# Mutating a minibinder against the ribonuclease P protein

The target was the ribonuclease P protein component from Actinomycetes.

Target sequence: MLPSPQRISRGSEFTRTLRSGVRVNGSAVICYVADPCASTSPIGAEPVITYGGPRFGLIVSKSVGDAVCRHRVARRLRAAAAAVSDDCESQWSVVIRALPSAASTPTSELERQLRRAVGRARSRWSPTGMV

Starting binder sequence: SMEYFIDINLFDKKAGMPHHLRWRLPSRPSKKEFERLSKMYLKQGIKALRREGFKVEEKNLELLSTKLVAHPAN

This is the structural model for those sequences.
Amino acid sequence: MLPSPQRISRGSEFTRTLRSGVRVNGSAVICYVADPCASTSPIGAEPVITYGGPRFGLIVSKSVGDAVCRHRVARRLRAAAAAVSDDCESQWSVVIRALPSAASTPTSELERQLRRAVGRARSRWSPTGMV
Amino acid sequence: SMEYFIDINLFDKKAGMPHHLRWRLPSRPSKKEFERLSKMYLKQGIKALRREGFKVEEKNLELLSTKLVAHPAN
Repeated sequence: MLPSPQRISRGSEFTRTLRSGVRVNGSAVICYVADPCASTSPIGAEPVITYGGPRFGLIVSKSVGDAVCRHRVARRLRAAAAAVSDDCESQWSVVIRALPSAASTPTSELERQLRRAVGRARSRWSPTGMV
Repeated sequence: SMEYFIDINLFDKKAGMPHHLRWRLPSRPSKKEFERLSKMYLKQGIKALRREGFKVEEKNLELLSTKLVAHPAN
């Protein structure tokens, strides 16, 4: 069972995702996916713990449309993010930037573009597993 | 240079909540070292969750994955 997506609540996490996340361009959205770097963590002693599943942030600027349009786009992106959250690693942070065409893009296509971005990010952040 | 981690993903069936735990390693482990550390870290991870205030019971925890992760360092 996969959890509902959480919201990025801290500005520094939002900025870090934009700065160091894998950027995947689509026609309606640009997605940034980050696997947190633990370079500041002490070696070996205690784990870094995250919980509650992947976190999502949205950027829906005035270039997308008026306030009603932007609210509608944001709502549809949150639904699409929830639909793809099962493909995300629970530690990931995802920022979704809406492009102007998002306003006229069906929700199913927004979901497809997000799923593509998650897949590309998995290749970048893919763990080296042990058999 | 590369940084190495062991990631343990657990699901608490009672709370309906996943937990992701990541340990930083000093170097890339061999297959045998990875297996040994993973078992040790799973036990330590449950204790660490309790220290953080999560009310976890081992019977309610499902192990989703244990992975060796490598990231480029900057």

Every structure and every verdict on binding here was computed, not measured.

1. The first variant combined M17I, P18K and R24A, and was predicted to be harmful. On the starting binder's second strand, M17 had rested against target Y51, P18 had made a backbone hydrogen bond with target G52, and R24 had hydrogen-bonded to the target loop at S39, S41 and G44. The variant could not be placed reliably, so the costliest mutation was unclear. The starting design remained the incumbent.

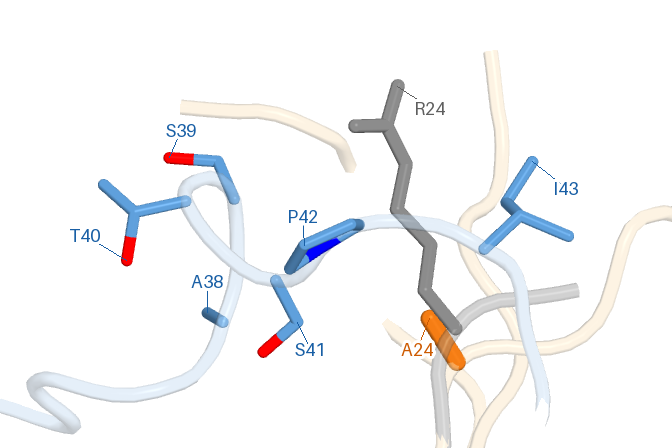
Binder mutation R24A beside target residues A38 to I43, with the old side chain gray, the new one orange and the target blue. Here and below, any dashes link polar atoms that lie close in one sampled model; the text follows the consensus of the predictions, so the two can differ.

2. W23N, also on the second strand, was predicted to be harmless, leaving things about level. The small, polar asparagine touched target P47 as the tryptophan had, suggesting that this contact did not need a large aromatic ring. Elsewhere, binder N74 gained a hydrogen bond to target S39, while binder K67 left target P127. The incumbent kept W23.

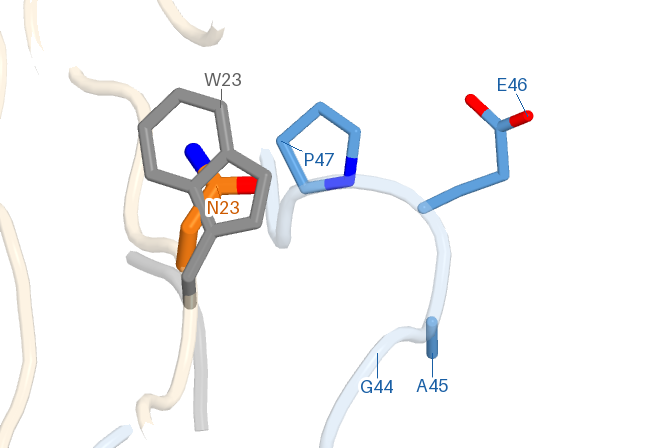
Binder mutation W23N with target G44, A45, E46 and P47.

3. Together, R24F, L25F and Q44I were predicted to be very harmful. Binder L25 and Q44 had only grazed the target, whereas R24 had held the loop around target S39 and S41. No dependable complex emerged. Phenylalanine's side chain cannot donate hydrogen bonds as arginine's does, which may have mattered, but the other mutations could share the blame.

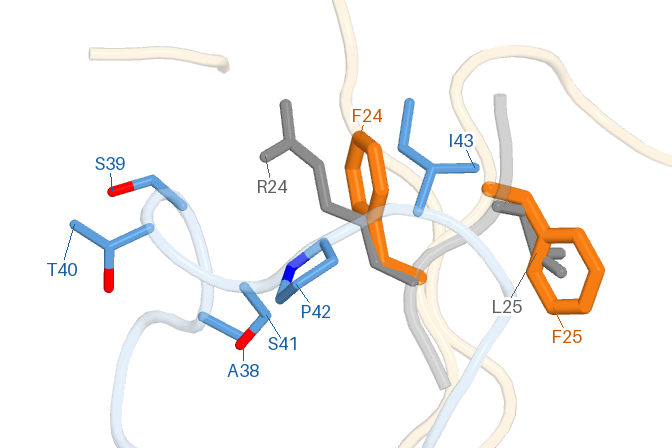
R24F and L25F, overlaid on the earlier binder pose, near target A38 to I43.

4. The trio E3R, I8K and E52K was predicted to be helpful, and this variant became the incumbent. The contacts explained little. On the binder's first strand, position 3 gave up its contact with target S39 and position 8 still had no lasting partner, while position 52 on the helix brushed target I49 before and after. All three mutations made the binder more positive, so a broader electrostatic effect was possible.

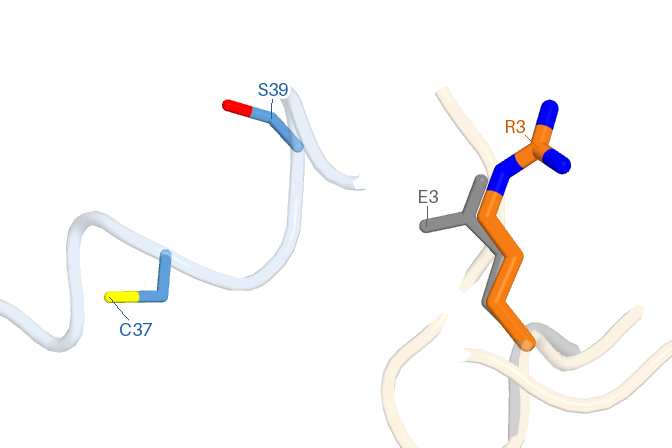
Binder mutation E3R with target C37 and S39.

5. F5M, R24N and P26V were predicted to be strongly harmful as a set. In the incumbent, binder R24 had hydrogen-bonded to the backbone of target S41 and, with the loop residue P26, leaned on target I43. Binder F5 had no stable contact at that stage. The variant's placement was uncertain, though a shorter side chain at 24 and the loss of proline's rigidity could have loosened the hold on this target loop.

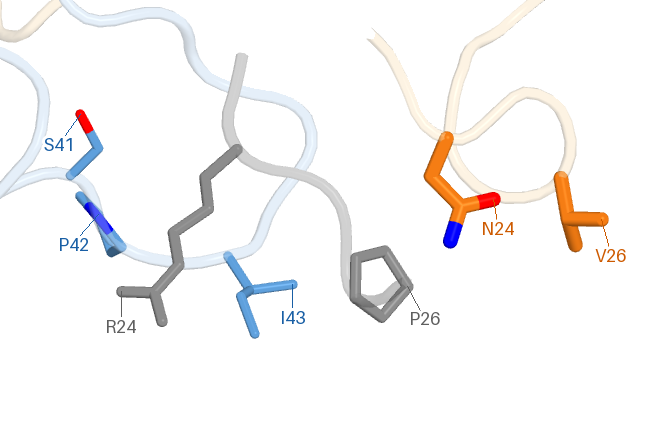
R24N and P26V, overlaid on the earlier binder pose, with target S41, P42 and I43.

6. On its own, S30Y was predicted to be very harmful. Binder S30 sat in the loop leading into the helix and had no persistent contact with the target, yet the tyrosine variant found no convincing way to dock. The contacts gave no reason. Serine often caps the start of a helix, so the damage may have been to the binder's own structure.

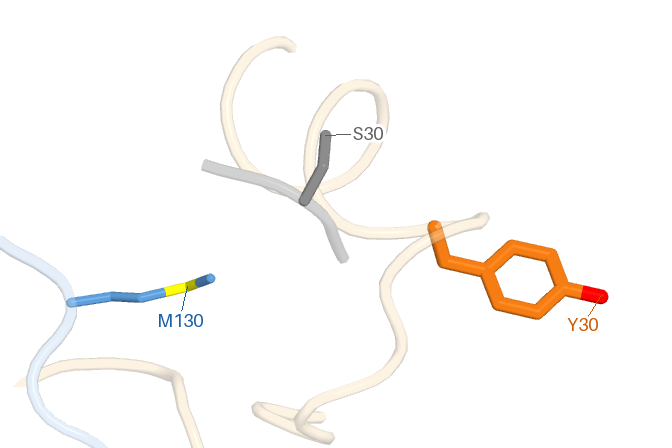
S30Y, overlaid on the earlier binder pose, near target M130.

7. H71R, on the third strand, was predicted to be helpful and joined the incumbent. The histidine had simply rested against target D35 and W125. Arginine kept the W125 contact, formed a salt bridge with D35 and hydrogen-bonded to the target backbone at W125 and S126. Its long reach and positively charged, donor-rich tip probably suited this cluster of carboxylate and carbonyl oxygens. Binder H19 also picked up a contact with target Y51.

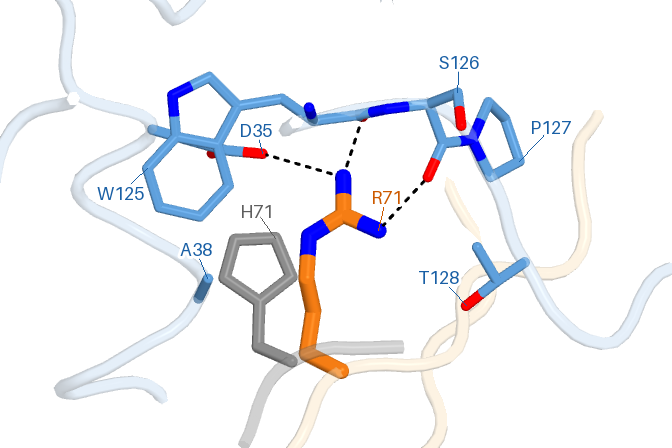
Binder mutation H71R among target D35, A38 and W125 to T128.

8. The first-strand mutation D7L was predicted to be severely harmful. Binder D7 had only skimmed target Q91, and the leucine variant yielded no trustworthy complex. So faint a contact did not explain the result, although trading a charged side chain for a greasy one may have disturbed the binder's sheet.

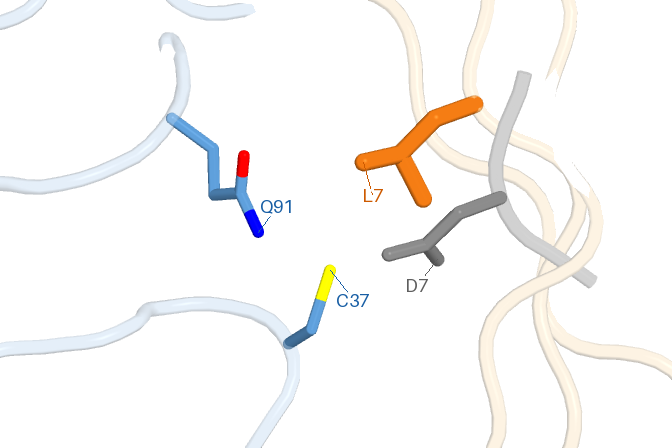
Binder mutation D7L with target C37 and Q91.

9. Combining M17A, K67I and L68K was predicted to be very harmful. Binder M17 had lain against target Y51, and on the third strand K67 had met target P127 while L68 lightly touched P127 and T128. The variant had no reliable bound arrangement. Disturbing two separate patches at once may have been too much, but no single mutation could be blamed.

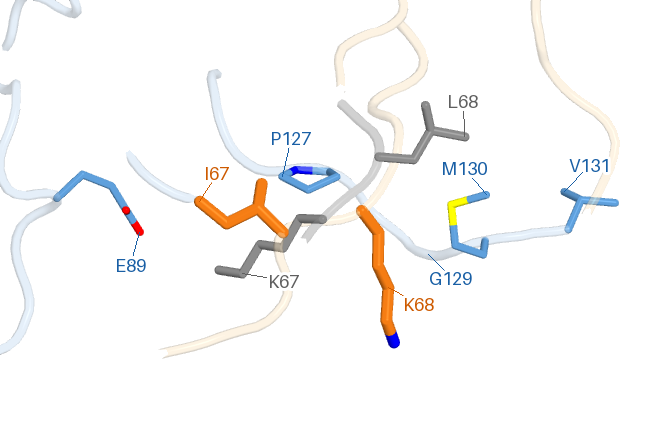
Binder mutations K67I and L68K with target E89, P127 and G129 to V131.

10. A variant carrying P18K, R51K and A70R was predicted to be harmful. Binder K18 kept the backbone hydrogen bond to target G52 but lost proline's packing there. Binder K51 preserved the salt bridge with target E46, and R70 gained a contact with target T128. The cost may have come partly from neighbors, since binder H19 left target Y51 and binder R71 lost its hydrogen bond to target S126.

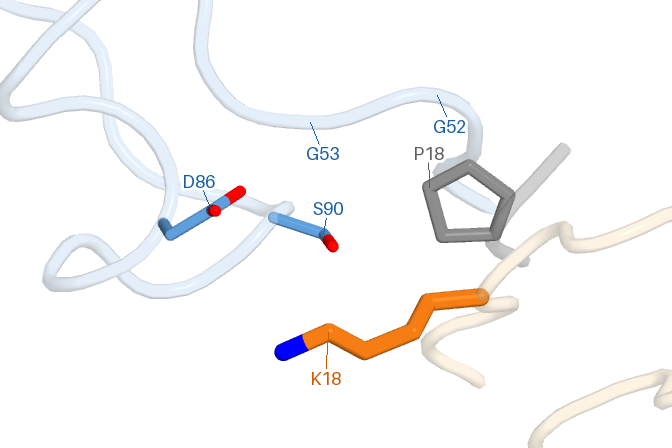
Binder mutation P18K with target G52, G53, D86 and S90.

11. R28Y, A48K and R51A were predicted to be highly harmful together. On the binder's helix, A48 had nestled against target P47 and R51 had formed a salt bridge with target E46. Both contacts vanished and the binder shifted, while its position 28 stayed out of steady contact. Alanine cannot replace the charge, and lysine was plausibly too large for the space beside target P47.

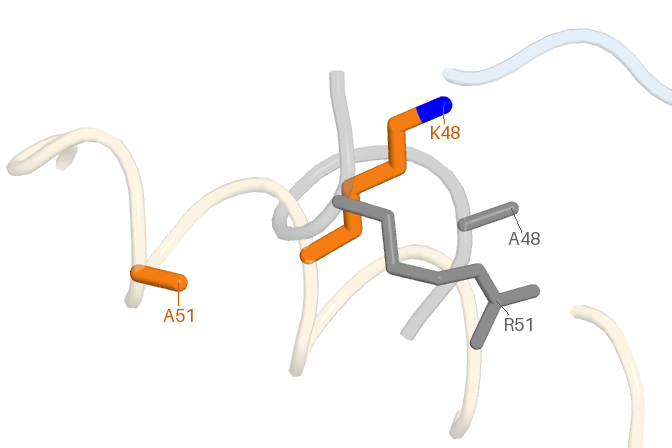
A48K and R51A, with the old binder overlaid on the new pose and no target residue near enough to draw.

12. Three mutations to aromatic residues, L21F, F54Y and L68F, were predicted to be harmful in combination. Binder F21 still met target P47 and I49, Y54 still met target Y51, and F68 reached target M130 and V131. However, binder M17 and H19 both came away from target Y51, and binder R24 traded a hydrogen bond to target S41 for one to G44. Thinner packing around target Y51 may have outweighed the gains.

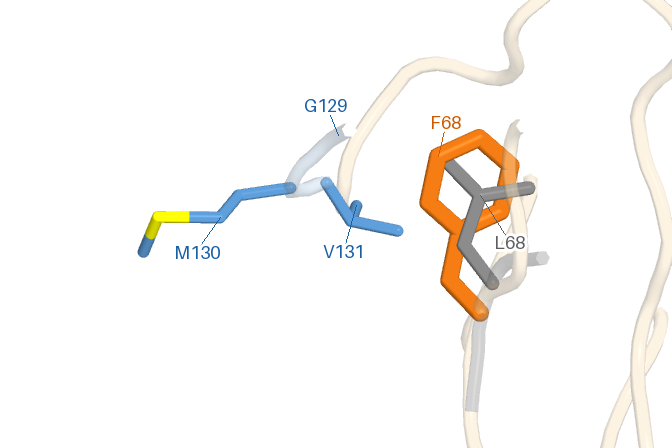
Binder mutation L68F with target G129, M130 and V131.

13. Tested alone, P18L was predicted to be harmful. The backbone hydrogen bond with target G52 survived, but leucine leaned on target S90 instead of G52, and binder H19 lost target Y51. The variant with K18 in paragraph 10 had lost the same packing, suggesting that proline's compact ring both fitted against the glycine and positioned the next binder residue.

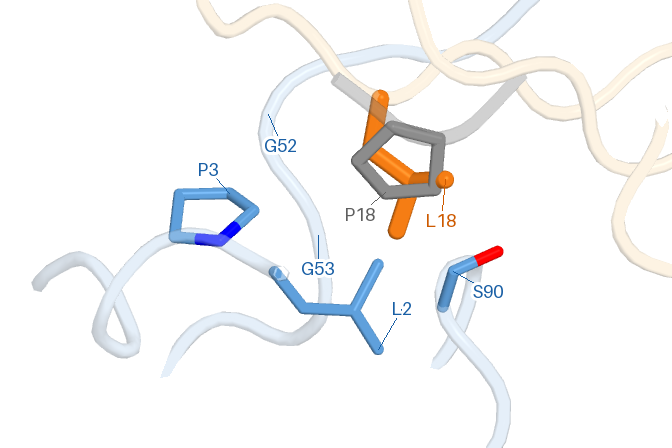
Binder mutation P18L with target L2, P3, G52, G53 and S90.

14. N9D, H19F and L64K were jointly predicted to be helpful, and all three entered the incumbent. Binder N9 had only brushed target S90, whereas D9 hydrogen-bonded to it, despite sitting near the like charge of target E89. Binder F19 lay against target Y51 as histidine had, and position 64 stayed off the interface. The new hydrogen bond or the more hydrophobic ring could have helped, but neither was tested separately.

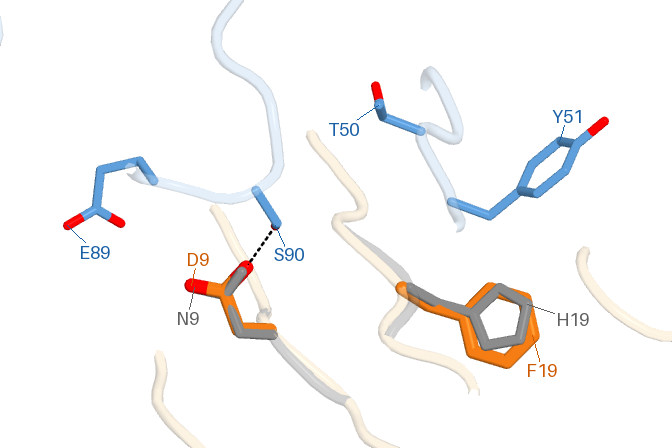
Binder mutations H19F and N9D with target T50, Y51, E89 and S90.

15. The set P18Y, L68S and N74L was predicted to be very harmful. Binder position 18 again kept its backbone bond to target G52 while losing its packing. Binder S68 gave up leucine's contact with target G129, and R71 lost its hydrogen bond to target S126. A new contact between binder L74 and target S39 apparently could not compensate.

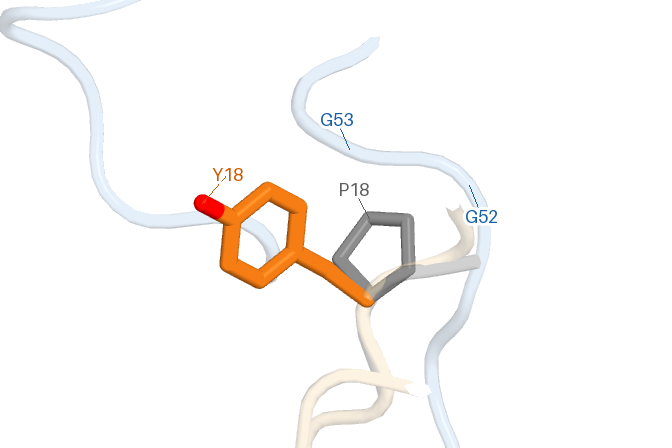
Binder mutation P18Y with target G52 and G53.

16. H20T, on the second strand, was predicted to be strongly harmful. Histidine had both pressed against and hydrogen-bonded to target Q91. The shorter threonine did neither, although it kept the backbone pairing with target T50 and added another hydrogen bond there. Binder D7 took up a bond to target Q91 but came near the negative target E89. The disruption seemed to spread, as binder D9, L21 and R71 lost contacts with target S90, I49 and S126, respectively.

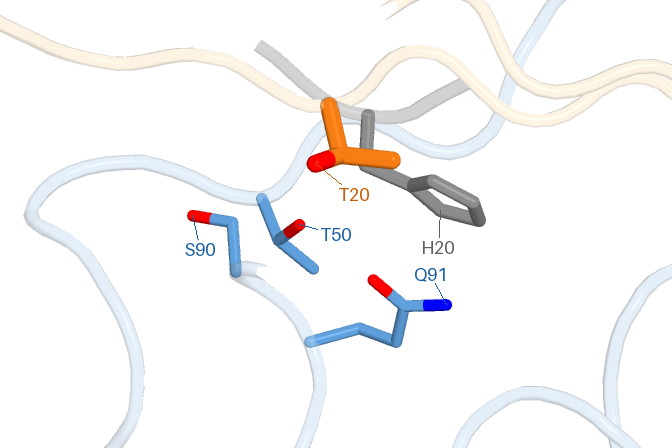
Binder mutation H20T with target T50, S90 and Q91.

17. The loop mutation S30I was predicted to be very harmful. The serine had no regular partner on the target, and the isoleucine variant could not be docked with confidence. As with tyrosine, the contacts offered no explanation, but both results fitted a need for a small, polar residue just before the binder's helix.

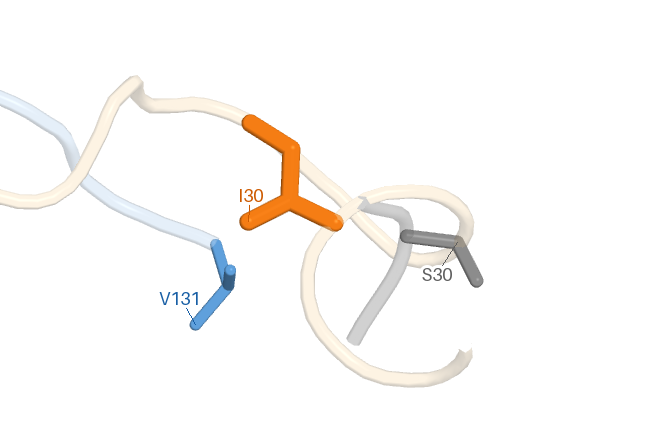
S30I, overlaid on the earlier binder pose, near target V131.

18. R3S, F5W and L49V were predicted to be harmful as a group, and the incumbent stood. Binder F5 had sat against target A38 and binder L49 against target I49, but their replacements made only glancing contact. Binder position 3 lost its faint touch, and R71 lost its bond to target S126. Tryptophan may have been too bulky and valine too short to keep the fit.

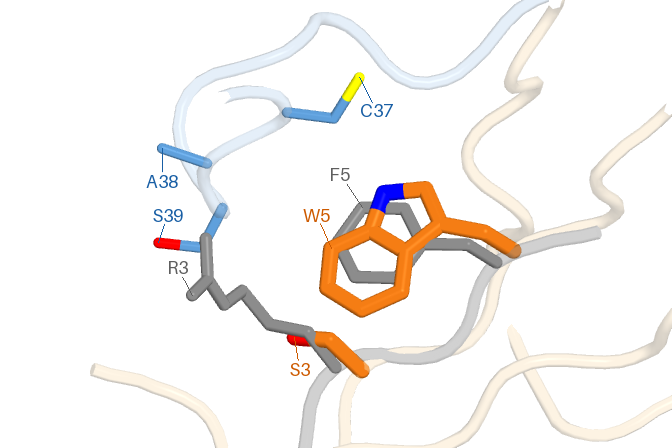
Binder mutations F5W and R3S with target C37, A38 and S39.

The best design overall was variant 14, which carried E3R, I8K, N9D, H19F, E52K, L64K and H71R. It was predicted to be far better than the start, with a confidently modelled interface.

Final binder sequence: SMRYFIDKDLFDKKAGMPFHLRWRLPSRPSKKEFERLSKMYLKQGIKALRRKGFKVEEKNLELKSTKLVARPAN

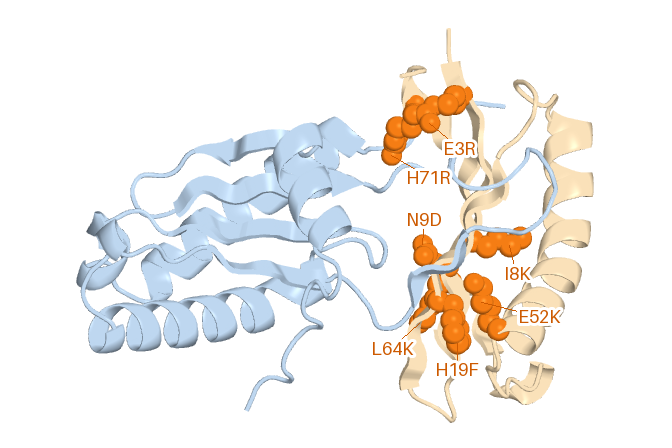
The whole final complex, with the target pale blue, the binder pale orange and the side chains that differ from the start as orange spheres.

The predictions favored a binder whose second strand paired with the target backbone, joining binder P18, H20 and R22 to target G52, T50 and V48. Single mutations supported proline at 18 and, at 20, a histidine able to reach target Q91, while position 23 tolerated asparagine. Hydrophobic side chains surrounded this pairing: binder M17, F19 and F54 around target Y51, binder L21, L49 and a small A48 over target P47 and I49, and binder F5 on target A38.

The favored design also met target acids with positive side chains. The clearest case was binder R71, which bridged to target D35 and bonded to the backbone of target W125 and S126. Binder R22 shared target D35, binder R51 paired with target E46, and binder K67 with target E89. Binder D9 was an exception, sitting near that acid while bonding to target S90.

The predictions argued against replacing binder S30 with a bulky residue or D7 with leucine, even though neither made much contact. Every variant that removed binder R24 also fared worse, though always alongside other mutations. Two warning signs recurred among the disfavored variants: lost packing on target Y51, and loss of the hydrogen bond from binder R71 to target S126.